# Designing a nanobody against a Vibrionaceae sensor protein

The target is a probable sensor/response regulator hybrid from Vibrionaceae.

Target sequence, possibly a single domain: MLVVDDIKMNQIIIKEMLSKLSIKPDITNNGIEALEAAKSKEYDIILMDCRMPEMDGFEATTKLRERAFKRPIIALTASTTKTERALCFDSGMDDVLTKPYRAADLLHLLTKWCHP

Starting nanobody, numbered sequentially along the chain: QVQLVESGGGVVQPGRSLRLSCAASGSISSNFEVGWYRQAPGKQRELVASIHEALDIINYADSVKGRFTISRDNSKNTMYLQMNSLKPEDTAVYYCYAGGPVVRGGTIYGVEAYWGQGTQVTVSS

Modelled complex:
């Protein structure tokens, strides 16, 4: 599992939630680091923050799909607008998790997408 | 593998109570959500109540809040749904559910989901 978010507090929160599920994610700080991490390890799912410096989540997702990455990519977004939601799916993301999210929301999303 | 067996359904008058039970035939991971879904005729299956032990979370559908109580007896490997102040709109087949990510050594190995056969609850005057 890869988590991509540029904000340290968000990284701490999601790492704490996942630790309660006994999951140890890799954490990266932007889209450039995410692309580099995906070269060296096969991830079963990616949680991708949409708005980040250097390379945002939309561009990172587009590049991952161009590299034939086929596993689920889930958008992390603070926005509920139709425009933002359309950008998520148009870039190649499979689902959206709206910030702030609860541990239950994360669990349901993992249950939906993490199939063998 | 886990098998779930519901019991406690029946026909009752409005305002009365029922207690549903769900016995599991195997170990249920603390990473699993366990709970109850229901399906009324012509409607989609909906969440009623759930427990996630590892996250220490209990959820209820808005339509049952304050009337239904989910609980678990780990010594009996059994989950309960206490249904008070029953209404005609509570009429449905109630399904026990257990499922979630299978995690080993910090890695997700897949998702498992187990469903009971269903038990009918009918609230009729």
């Amino acid at each position: 599992m890869l988590v991509v978010d540029d904000i340290k507090m968000n990284q701490i929160i999601i790492k704490e939630m996942l630790s309660k599920l006994s999951i140890k994610p890799d954490i990266t700080n932007n889209g450039i680091e995410a692309l580099e991490a995906a070269k060296s390890k096969e991830y079963d799912i990616i949680l991708m923050d949409c708005r980040m410096p250097e390379m945002d989540g939309f561009e990172a997702t587009t590049k991952l799909r161009e590299r034939a990455f086929k596993r689920p990519i889930i958008a992390l977004t603070a926005s509920t607008t139709k425009t933002e939601r359309a950008l998520c799916f148009d870039s190649g993301m499979d689902d959206v998790l709206t910030k702030p999210y609860r541990a239950a929301d994360l669990l349901h999303l993992l249950t939906k997408w993490c199939h063998p | 593998q886990v098998q779930l067996v519901e019991s406690g359904g029946g026909v009752v008058q409005p305002g009365r109570s029922l207690r549903l039970s769900c016995a599991a035939s195997g170990s249920i991971s603390s990473n699993f959500e366990v709970g109850w879904y229901r399906q009324a005729p012509g409607k989609q299956r909906e969440l009623v109540a759930s427990i996630h032990e590892a996250l220490d979370i209990i959820n209820y559908a808005d339509s049952v809040k304050g009337r239904f109580t989910i609980s678990r007896d780990n010594s009996k490997n059994t989950m309960y749904l206490q249904m008070n102040s029953l209404k005609p709109e509570d009429t449905a087949v109630y399904y026990c559910y257990a499922g979630g990510p299978v995690v080993r050594g910090g890695t997700i190995y897949g998702v498992e989901a187990y469903w009971g056969q269903g038990t009918q609850v009918t609230v009729s005057s």

Every structure and outcome here reflects a computational model's view of the interface, and none was measured in a lab.

## Gly106Ala and Val111Leu

What happens when two CDR3 residues each gain a carbon? The nanobody's Gly106 makes a backbone hydrogen bond with target Lys24, while its Val111 rests on target Thr111 and Cys114 and bonds to the latter's backbone.

Gly106Ala with Val111Leu is predicted to bind worse, and the model cannot place the nanobody reliably. Extra bulk may disturb the backbone pairing, though either swap could be responsible.

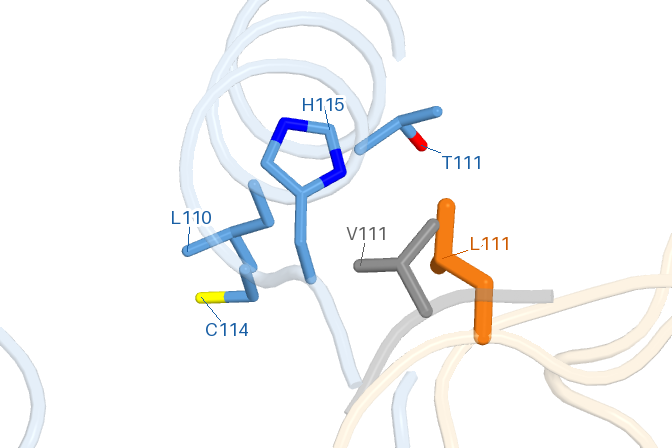
Val111Leu near target Thr111 and Cys114, with the old side chain gray, the new one orange and target residues blue. Here and below, any dashes link polar atoms that lie close in one sampled model; the text goes by what most predictions agree on, which may be fewer bonds.

## Leu55Glu and Ile57Trp

How does CDR2 take an acid and a large ring? Its Leu55 lies against target Lys20, Leu21, Ala103 and Leu107, and its Ile57 touches target Ala104.

With Leu55Glu and Ile57Trp, the modelled interaction gets weaker. No clear binding geometry emerges. Glutamate may be costly to bury in a largely nonpolar patch, or tryptophan may not fit.

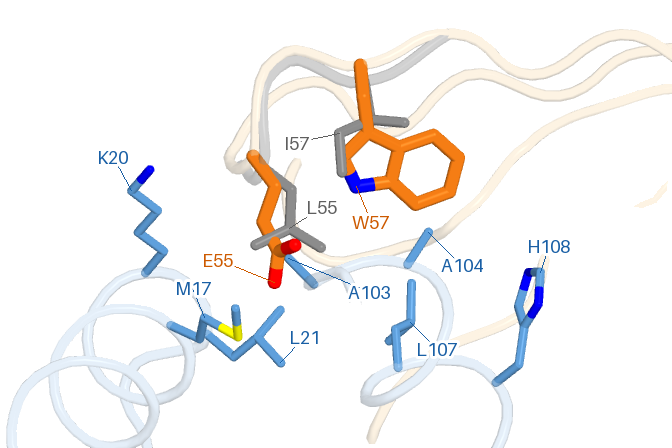
Leu55Glu and Ile57Trp overlaid on the parent's pose, near target Leu21, Ala104 and Leu107.

## Val103Ile, Ile108Leu and Val111Ser

What do Val103Ile, Ile108Leu and Val111Ser do to CDR3? In the parent sequence, Val103 touches target Ser22 and Ile23, Ile108 meets target Ile23 and Cys114, and Val111 covers target Thr111 and Cys114.

The trio is computed to be unfavorable, leaving the nanobody's position uncertain. Altered branching and the loss of a hydrophobic side chain could each loosen the fit.

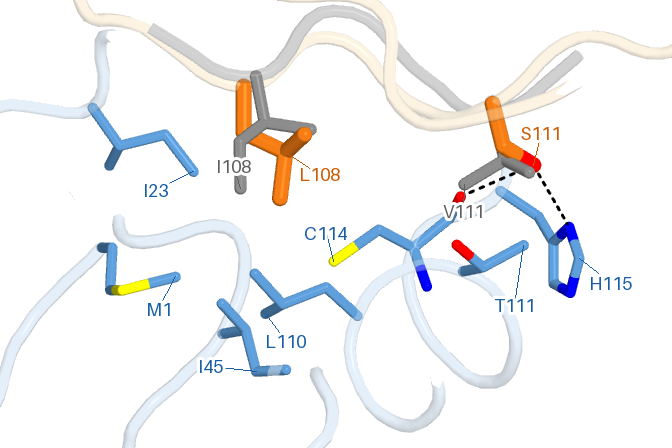
Val111Ser and Ile108Leu with target Ile23, Thr111 and Cys114.

## Asn31Ile, Ile108Leu and Val111Leu

What if Ile108Leu and Val111Leu, both at positions touching target Cys114, come with Asn31Ile? In CDR1, Asn31 leans on target Leu21 and hydrogen-bonds to its backbone.

This design is predicted to bind worse and has no dependable pose. Isoleucine cannot make asparagine's side-chain hydrogen bond, but the two leucines might matter just as much.

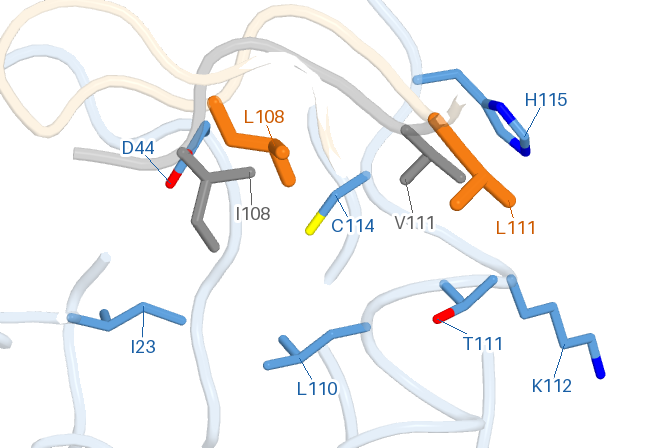
Val111Leu and Ile108Leu overlaid on the parent's pose, near target Ile23, Thr111 and Cys114.

## Gly106Ser

How does Gly106Ser fare alone? It adds a small polar side chain where the nanobody's backbone pairs with that of target Lys24.

The swap is predicted to impair binding, and the model no longer settles on a complex. Glycine can adopt backbone angles that strain other residues, and the loop may depend on that freedom.

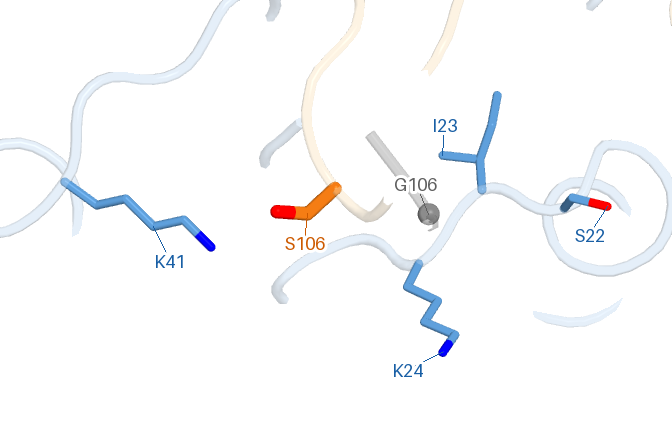
Gly106Ser overlaid on the parent's pose, near target Lys24 and Lys41.

## Ile108Asn

What does an amide do in place of a similarly sized hydrocarbon? Ile108Asn changes the CDR3 residue lying against target Ile23 and Cys114.

The modelled interaction gets weaker, with no trustworthy placement. Those nonpolar neighbors probably offer asparagine little in return for the water it must shed.

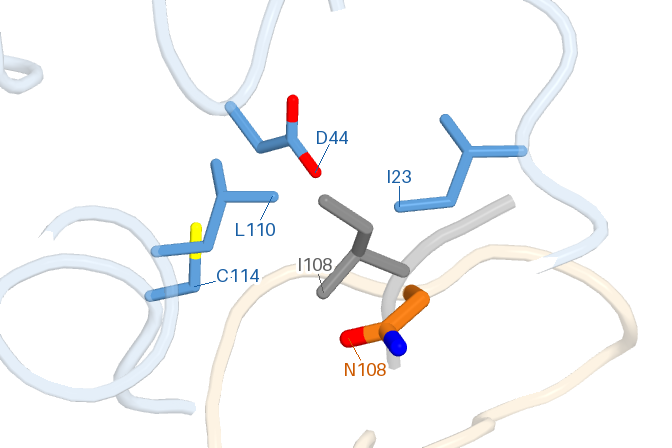
Ile108Asn overlaid on the parent's pose, near target Ile23 and Cys114.

## Pro101Leu and Ala113Ser

What comes of pairing Pro101Leu with Ala113Ser in CDR3? Pro101 touches target Leu107, while Ala113 has no consistent partner on the target.

The design is predicted to bind far better and becomes the parent sequence. Leu101 reaches both Leu107 and Leu110 on a target helix, and Ser113 still makes no steady contact. The gain comes even though nanobody Glu33 loses its hydrogen bond to target His108 and Val111 stops resting on target Cys114. Leucine filling hydrophobic space is the likeliest explanation, although neither swap is tested alone.

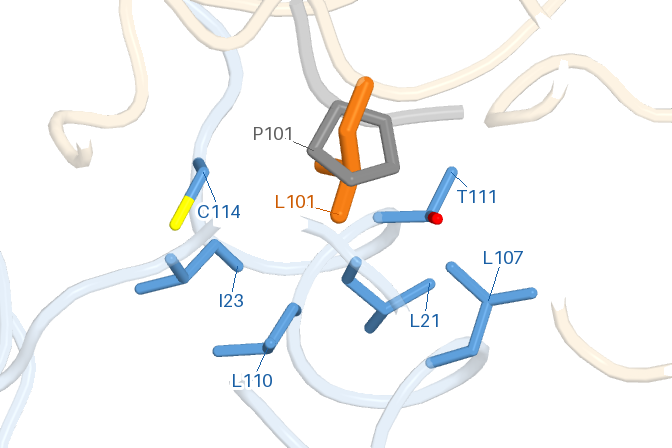
Pro101Leu with target Leu107, Leu110 and Thr111.

## Val34Ile, Ile57Tyr and Gly99Gln

What about enlarging a residue in each loop, with Val34Ile, Ile57Tyr and Gly99Gln? Of the old residues, only Ile57 steadily touches the target, at Ala104.

The set is predicted to be advantageous, and all three swaps are kept. Tyr57 stays on target Ala104, Gln99 reaches target Thr111, and Ile34 has no stable contact. Elsewhere, nanobody Glu33 settles against target His108 and regains its hydrogen bond, Leu101 adds target Thr111, and Asn31 loses its bond to the target backbone. Fuller coverage of the helix may explain the gain, but no single swap can claim it.

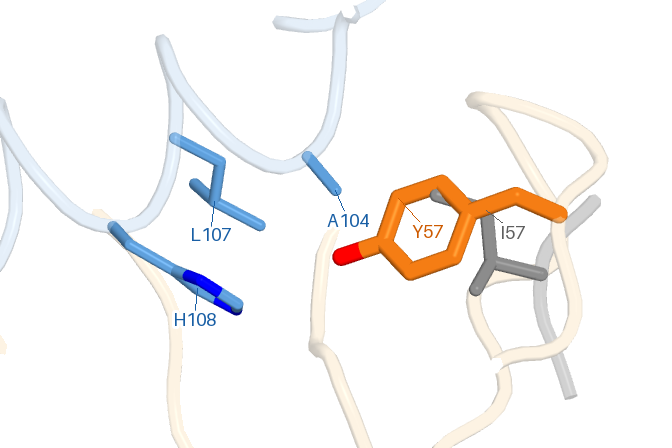
Ile57Tyr with target Ala104, Leu107 and His108.

## Asn31Ser, Leu101Tyr and Gly106Arg

How do Asn31Ser, Leu101Tyr and Gly106Arg work together? Asn31 now touches target Leu21, Leu101 sits on target Leu107, Leu110 and Thr111, and Gly106 pairs with the backbone of target Lys24.

They are predicted to be very damaging, and the model finds no convincing arrangement. Tyrosine may be too bulky for leucine's niche, and arginine may restrict the loop.

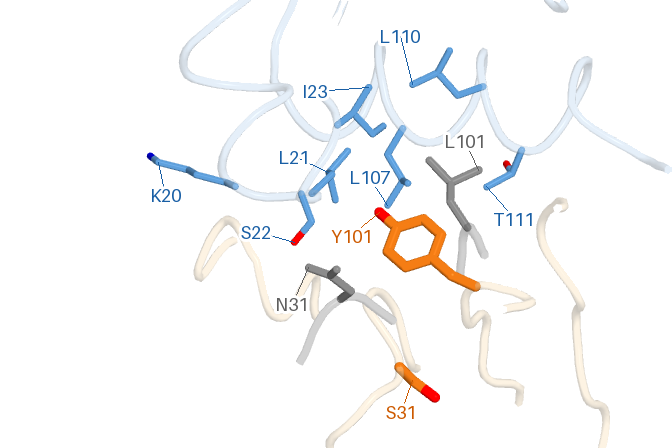
Leu101Tyr and Asn31Ser overlaid on the parent's pose, near target Leu21, Leu107 and Leu110.

## Asn31Gln

Does one extra methylene matter in CDR1? Asn31Gln lengthens a side chain that touches target Leu21 but currently makes no hydrogen bond across the interface.

The swap is predicted to improve binding and joins the parent sequence. Gln31 keeps the Leu21 contact and hydrogen-bonds to target Ser22 and the backbone of target Lys20. The added length probably brings the amide within reach of these partners at the end of a helix.

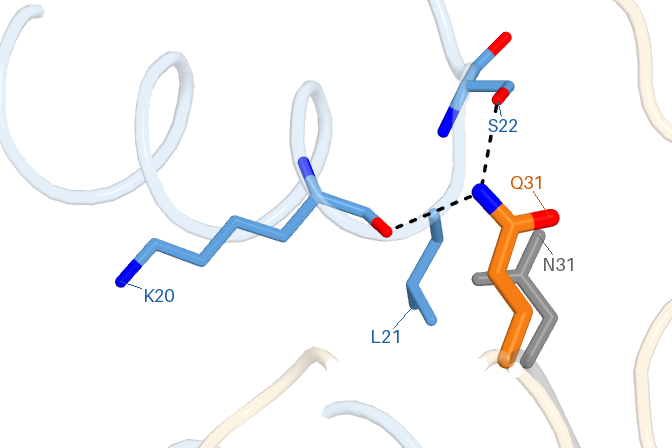
Asn31Gln with target Lys20, Leu21 and Ser22.

## His52Ser and Tyr57Trp

What if one CDR2 residue shrinks while another grows? His52 only grazes target Leu21 and Leu107, whereas Tyr57 lies over target Ala103 and Ala104.

With His52Ser and Tyr57Trp, the modelled interaction gets much weaker. Ser52 has no lasting contact, and Trp57 keeps target Ala104 but trades Ala103 for Arg102. The larger ring may sit less well, or histidine may help shape the loop. These modest contact changes do not explain so large a drop.

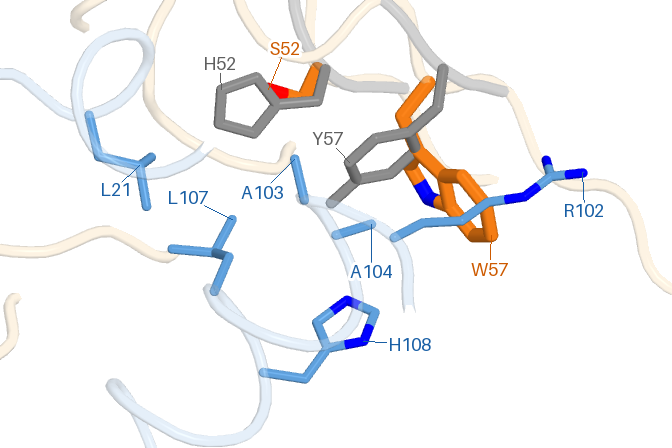
Tyr57Trp and His52Ser with target Leu21, Arg102, Ala103 and Ala104.

## Leu55Tyr

How does an aromatic ring compare with leucine in CDR2? Leu55Tyr replaces a residue nestled among target Met17, Lys20, Leu21, Ala103 and Leu107.

The design is predicted to bind far worse. Tyr55 gains a hydrogen bond to the backbone of target Met17 but loses both target leucines, and nanobody Tyr57 slips off target Ala103. The new bond apparently cannot repay the loss of snug hydrophobic packing.

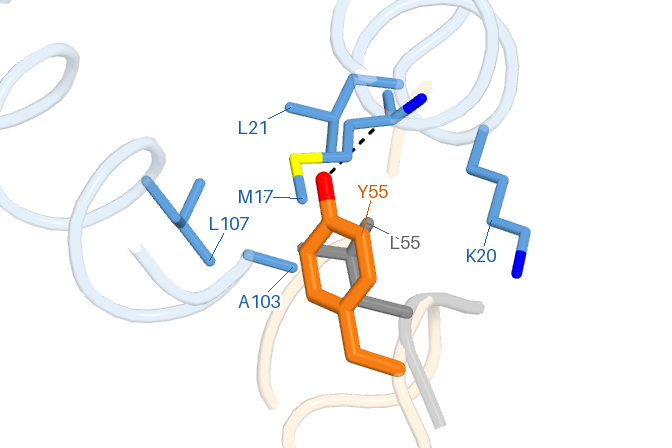
Leu55Tyr with target Met17, Leu21, Ala103 and Leu107.

## Leu101Tyr and Val111Ser

What happens when Leu101Tyr and Val111Ser bring hydroxyl groups into CDR3? Leu101 contacts target Leu107, Leu110 and Thr111, and Val111 now touches target Thr111 and His115.

The pair is computed to be strongly unfavorable, and the docking becomes uncertain. Crowding at position 101, lost packing at nanobody position 111, or both could be the cause.

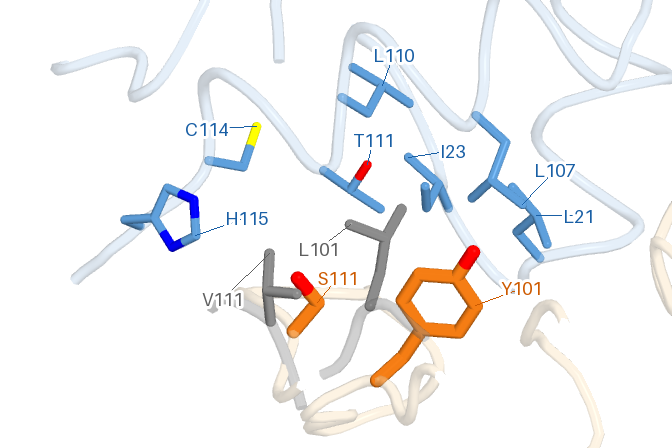
Leu101Tyr and Val111Ser overlaid on the parent's pose, near target Leu107, Leu110 and Thr111.

## Gln31Val and Gln99Tyr

How do more hydrophobic residues fare in place of two glutamines? Gln31Val replaces the residue that touches target Leu21 and bonds to target Lys20 and Ser22, while Gln99Tyr changes a contact with target Thr111.

The swaps are predicted to impair binding severely, with no well-defined complex. Valine cannot supply the amide's hydrogen bonds, which may explain part of the loss, but tyrosine's share is unknown.

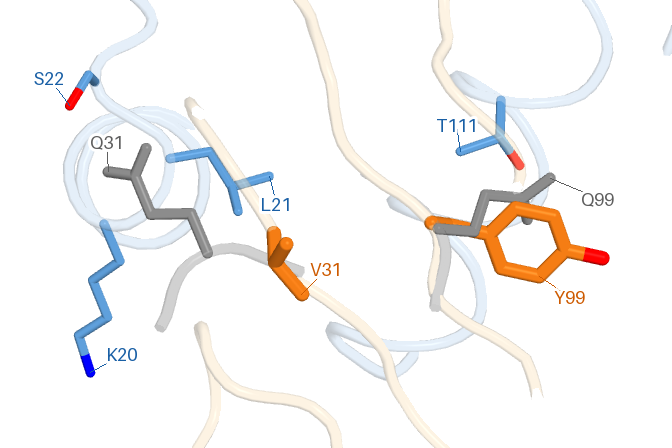
Gln99Tyr and Gln31Val overlaid on the parent's pose, near target Lys20, Ser22 and Thr111.

## Leu101Glu

What does a negative charge do at nanobody position 101? Leu101Glu alters only the side chain facing target Leu107, Leu110 and Thr111.

The modelled interaction gets far weaker, and the nanobody's placement is unresolved. Burying a carboxylate against leucines is probably costly, which supports a hydrophobic role for Leu101.

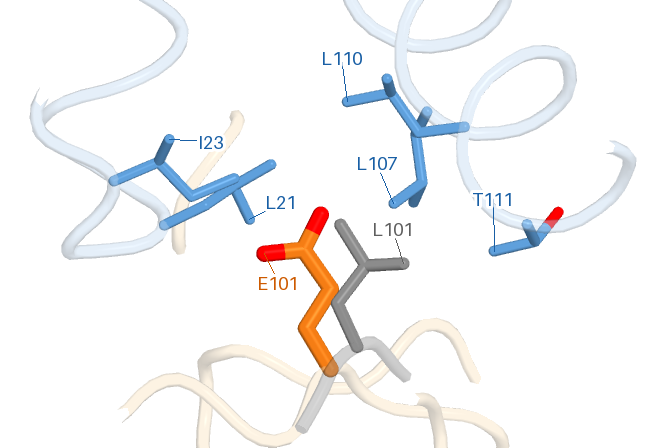
Leu101Glu overlaid on the parent's pose, near target Leu107, Leu110 and Thr111.

## Gly106Asp

How does an acid behave near a target lysine? Gly106Asp places one where CDR3 makes its backbone hydrogen bond with target Lys24.

The swap is predicted to be highly damaging. Asp106 forms a salt bridge with target Lys41 but also sits near the like charge of target Asp26, and its backbone pairs with target Met1 instead. Nanobody Leu101 loses target Thr111, and Val103 loses target Ser22. The loop seems to shift, which fits the idea that it needs glycine here.

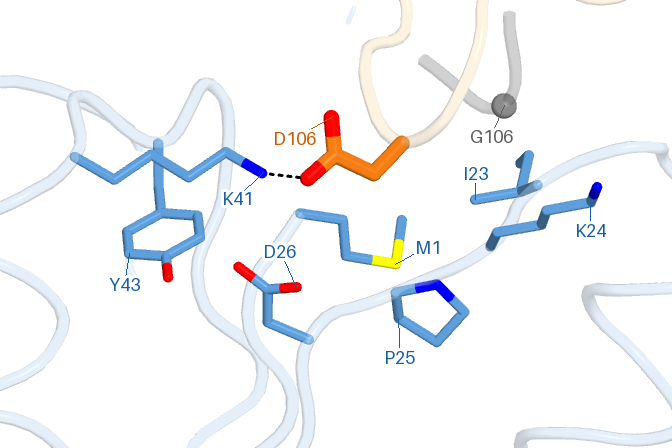
Gly106Asp with target Met1, Lys24, Asp26 and Lys41.

## Glu33Leu

What follows from removing a charge in CDR1? Glu33Leu replaces a residue that lies against target His108 and hydrogen-bonds to it.

This design is predicted to bind much worse. Leu33 merely brushes target Leu107 and His108. Nanobody His52 gains contact with target Leu107, but Gln31 loses its bond to target Ser22 and Tyr57 leaves target Ala103. Glutamate's polar contact may help align the neighboring residues, although an earlier design advanced without that hydrogen bond.

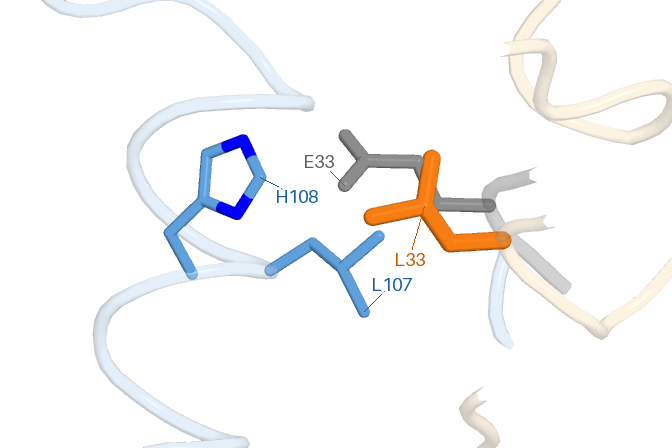
Glu33Leu with target Leu107 and His108.

## Leu101Lys, Gly106Lys and Tyr109Lys

What is the effect of three lysines in CDR3? Leu101 covers target Leu107, Leu110 and Thr111, Gly106 bonds to the backbone of target Lys24, and Tyr109 just skims target Pro116.

Together, Leu101Lys, Gly106Lys and Tyr109Lys are computed to be very unfavorable, and no reliable pose results. Charge in the hydrophobic patch and loss of the glycine are both plausible causes, while the effect of Tyr109Lys cannot be separated.

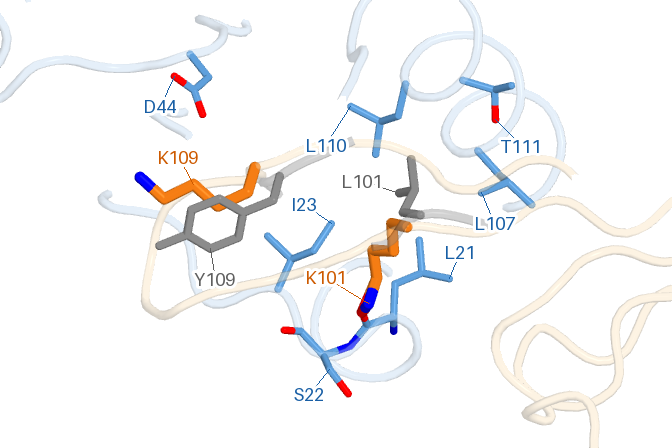
Leu101Lys and Tyr109Lys with target Asp44, Leu107 and Leu110.

## What this target wants from a binder

The best design overall carries Asn31Gln, Val34Ile, Ile57Tyr, Gly99Gln, Pro101Leu and Ala113Ser. It is predicted to bind far better than the starting nanobody, with a confidently modelled interface.

Its sequence: QVQLVESGGGVVQPGRSLRLSCAASGSISSQFEIGWYRQAPGKQRELVASIHEALDYINYADSVKGRFTISRDNSKNTMYLQMNSLKPEDTAVYYCYAQGLVVRGGTIYGVESYWGQGTQVTVSS

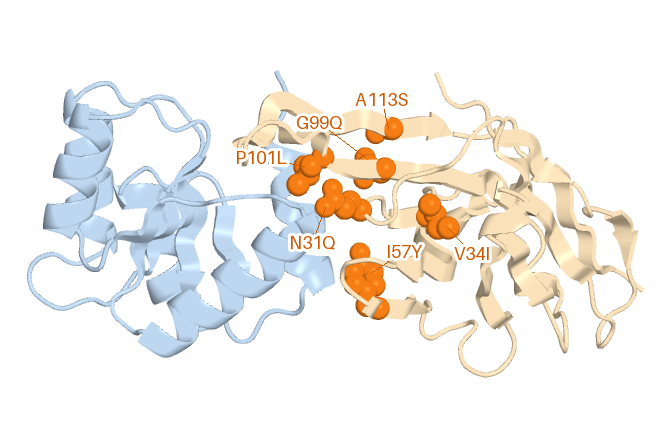
The whole final complex, with the target pale blue, the nanobody pale orange and side chains that differ from the start as orange spheres.

The predictions favor medium-sized aliphatic side chains at the heart of the interface. Nanobody Leu55 fits among target Met17, Leu21, Ala103 and Leu107, Leu101 covers target Leu107, Leu110 and Thr111, and Ile108 meets target Ile23, Leu110 and Cys114. Nanobody Tyr57, Gln99, Val103 and Val111 extend the packing, though these positions are only ever changed alongside others.

Around that core, the model prefers polar groups that reach their partners: Gln31 for target Ser22 and the Lys20 backbone, and Glu33 for target His108. It also prefers glycine at nanobody position 106, paired with the backbone of target Lys24.

The predictions argue against charge at nanobody position 101, a polar residue at 108, tyrosine at 55, leucine at 33 and every tested replacement of Gly106. Tyrosine at 101 and tryptophan at 57 are also suspect, on evidence from combined swaps alone. In these models, a new hydrogen bond or salt bridge appears to help only when the surrounding packing survives.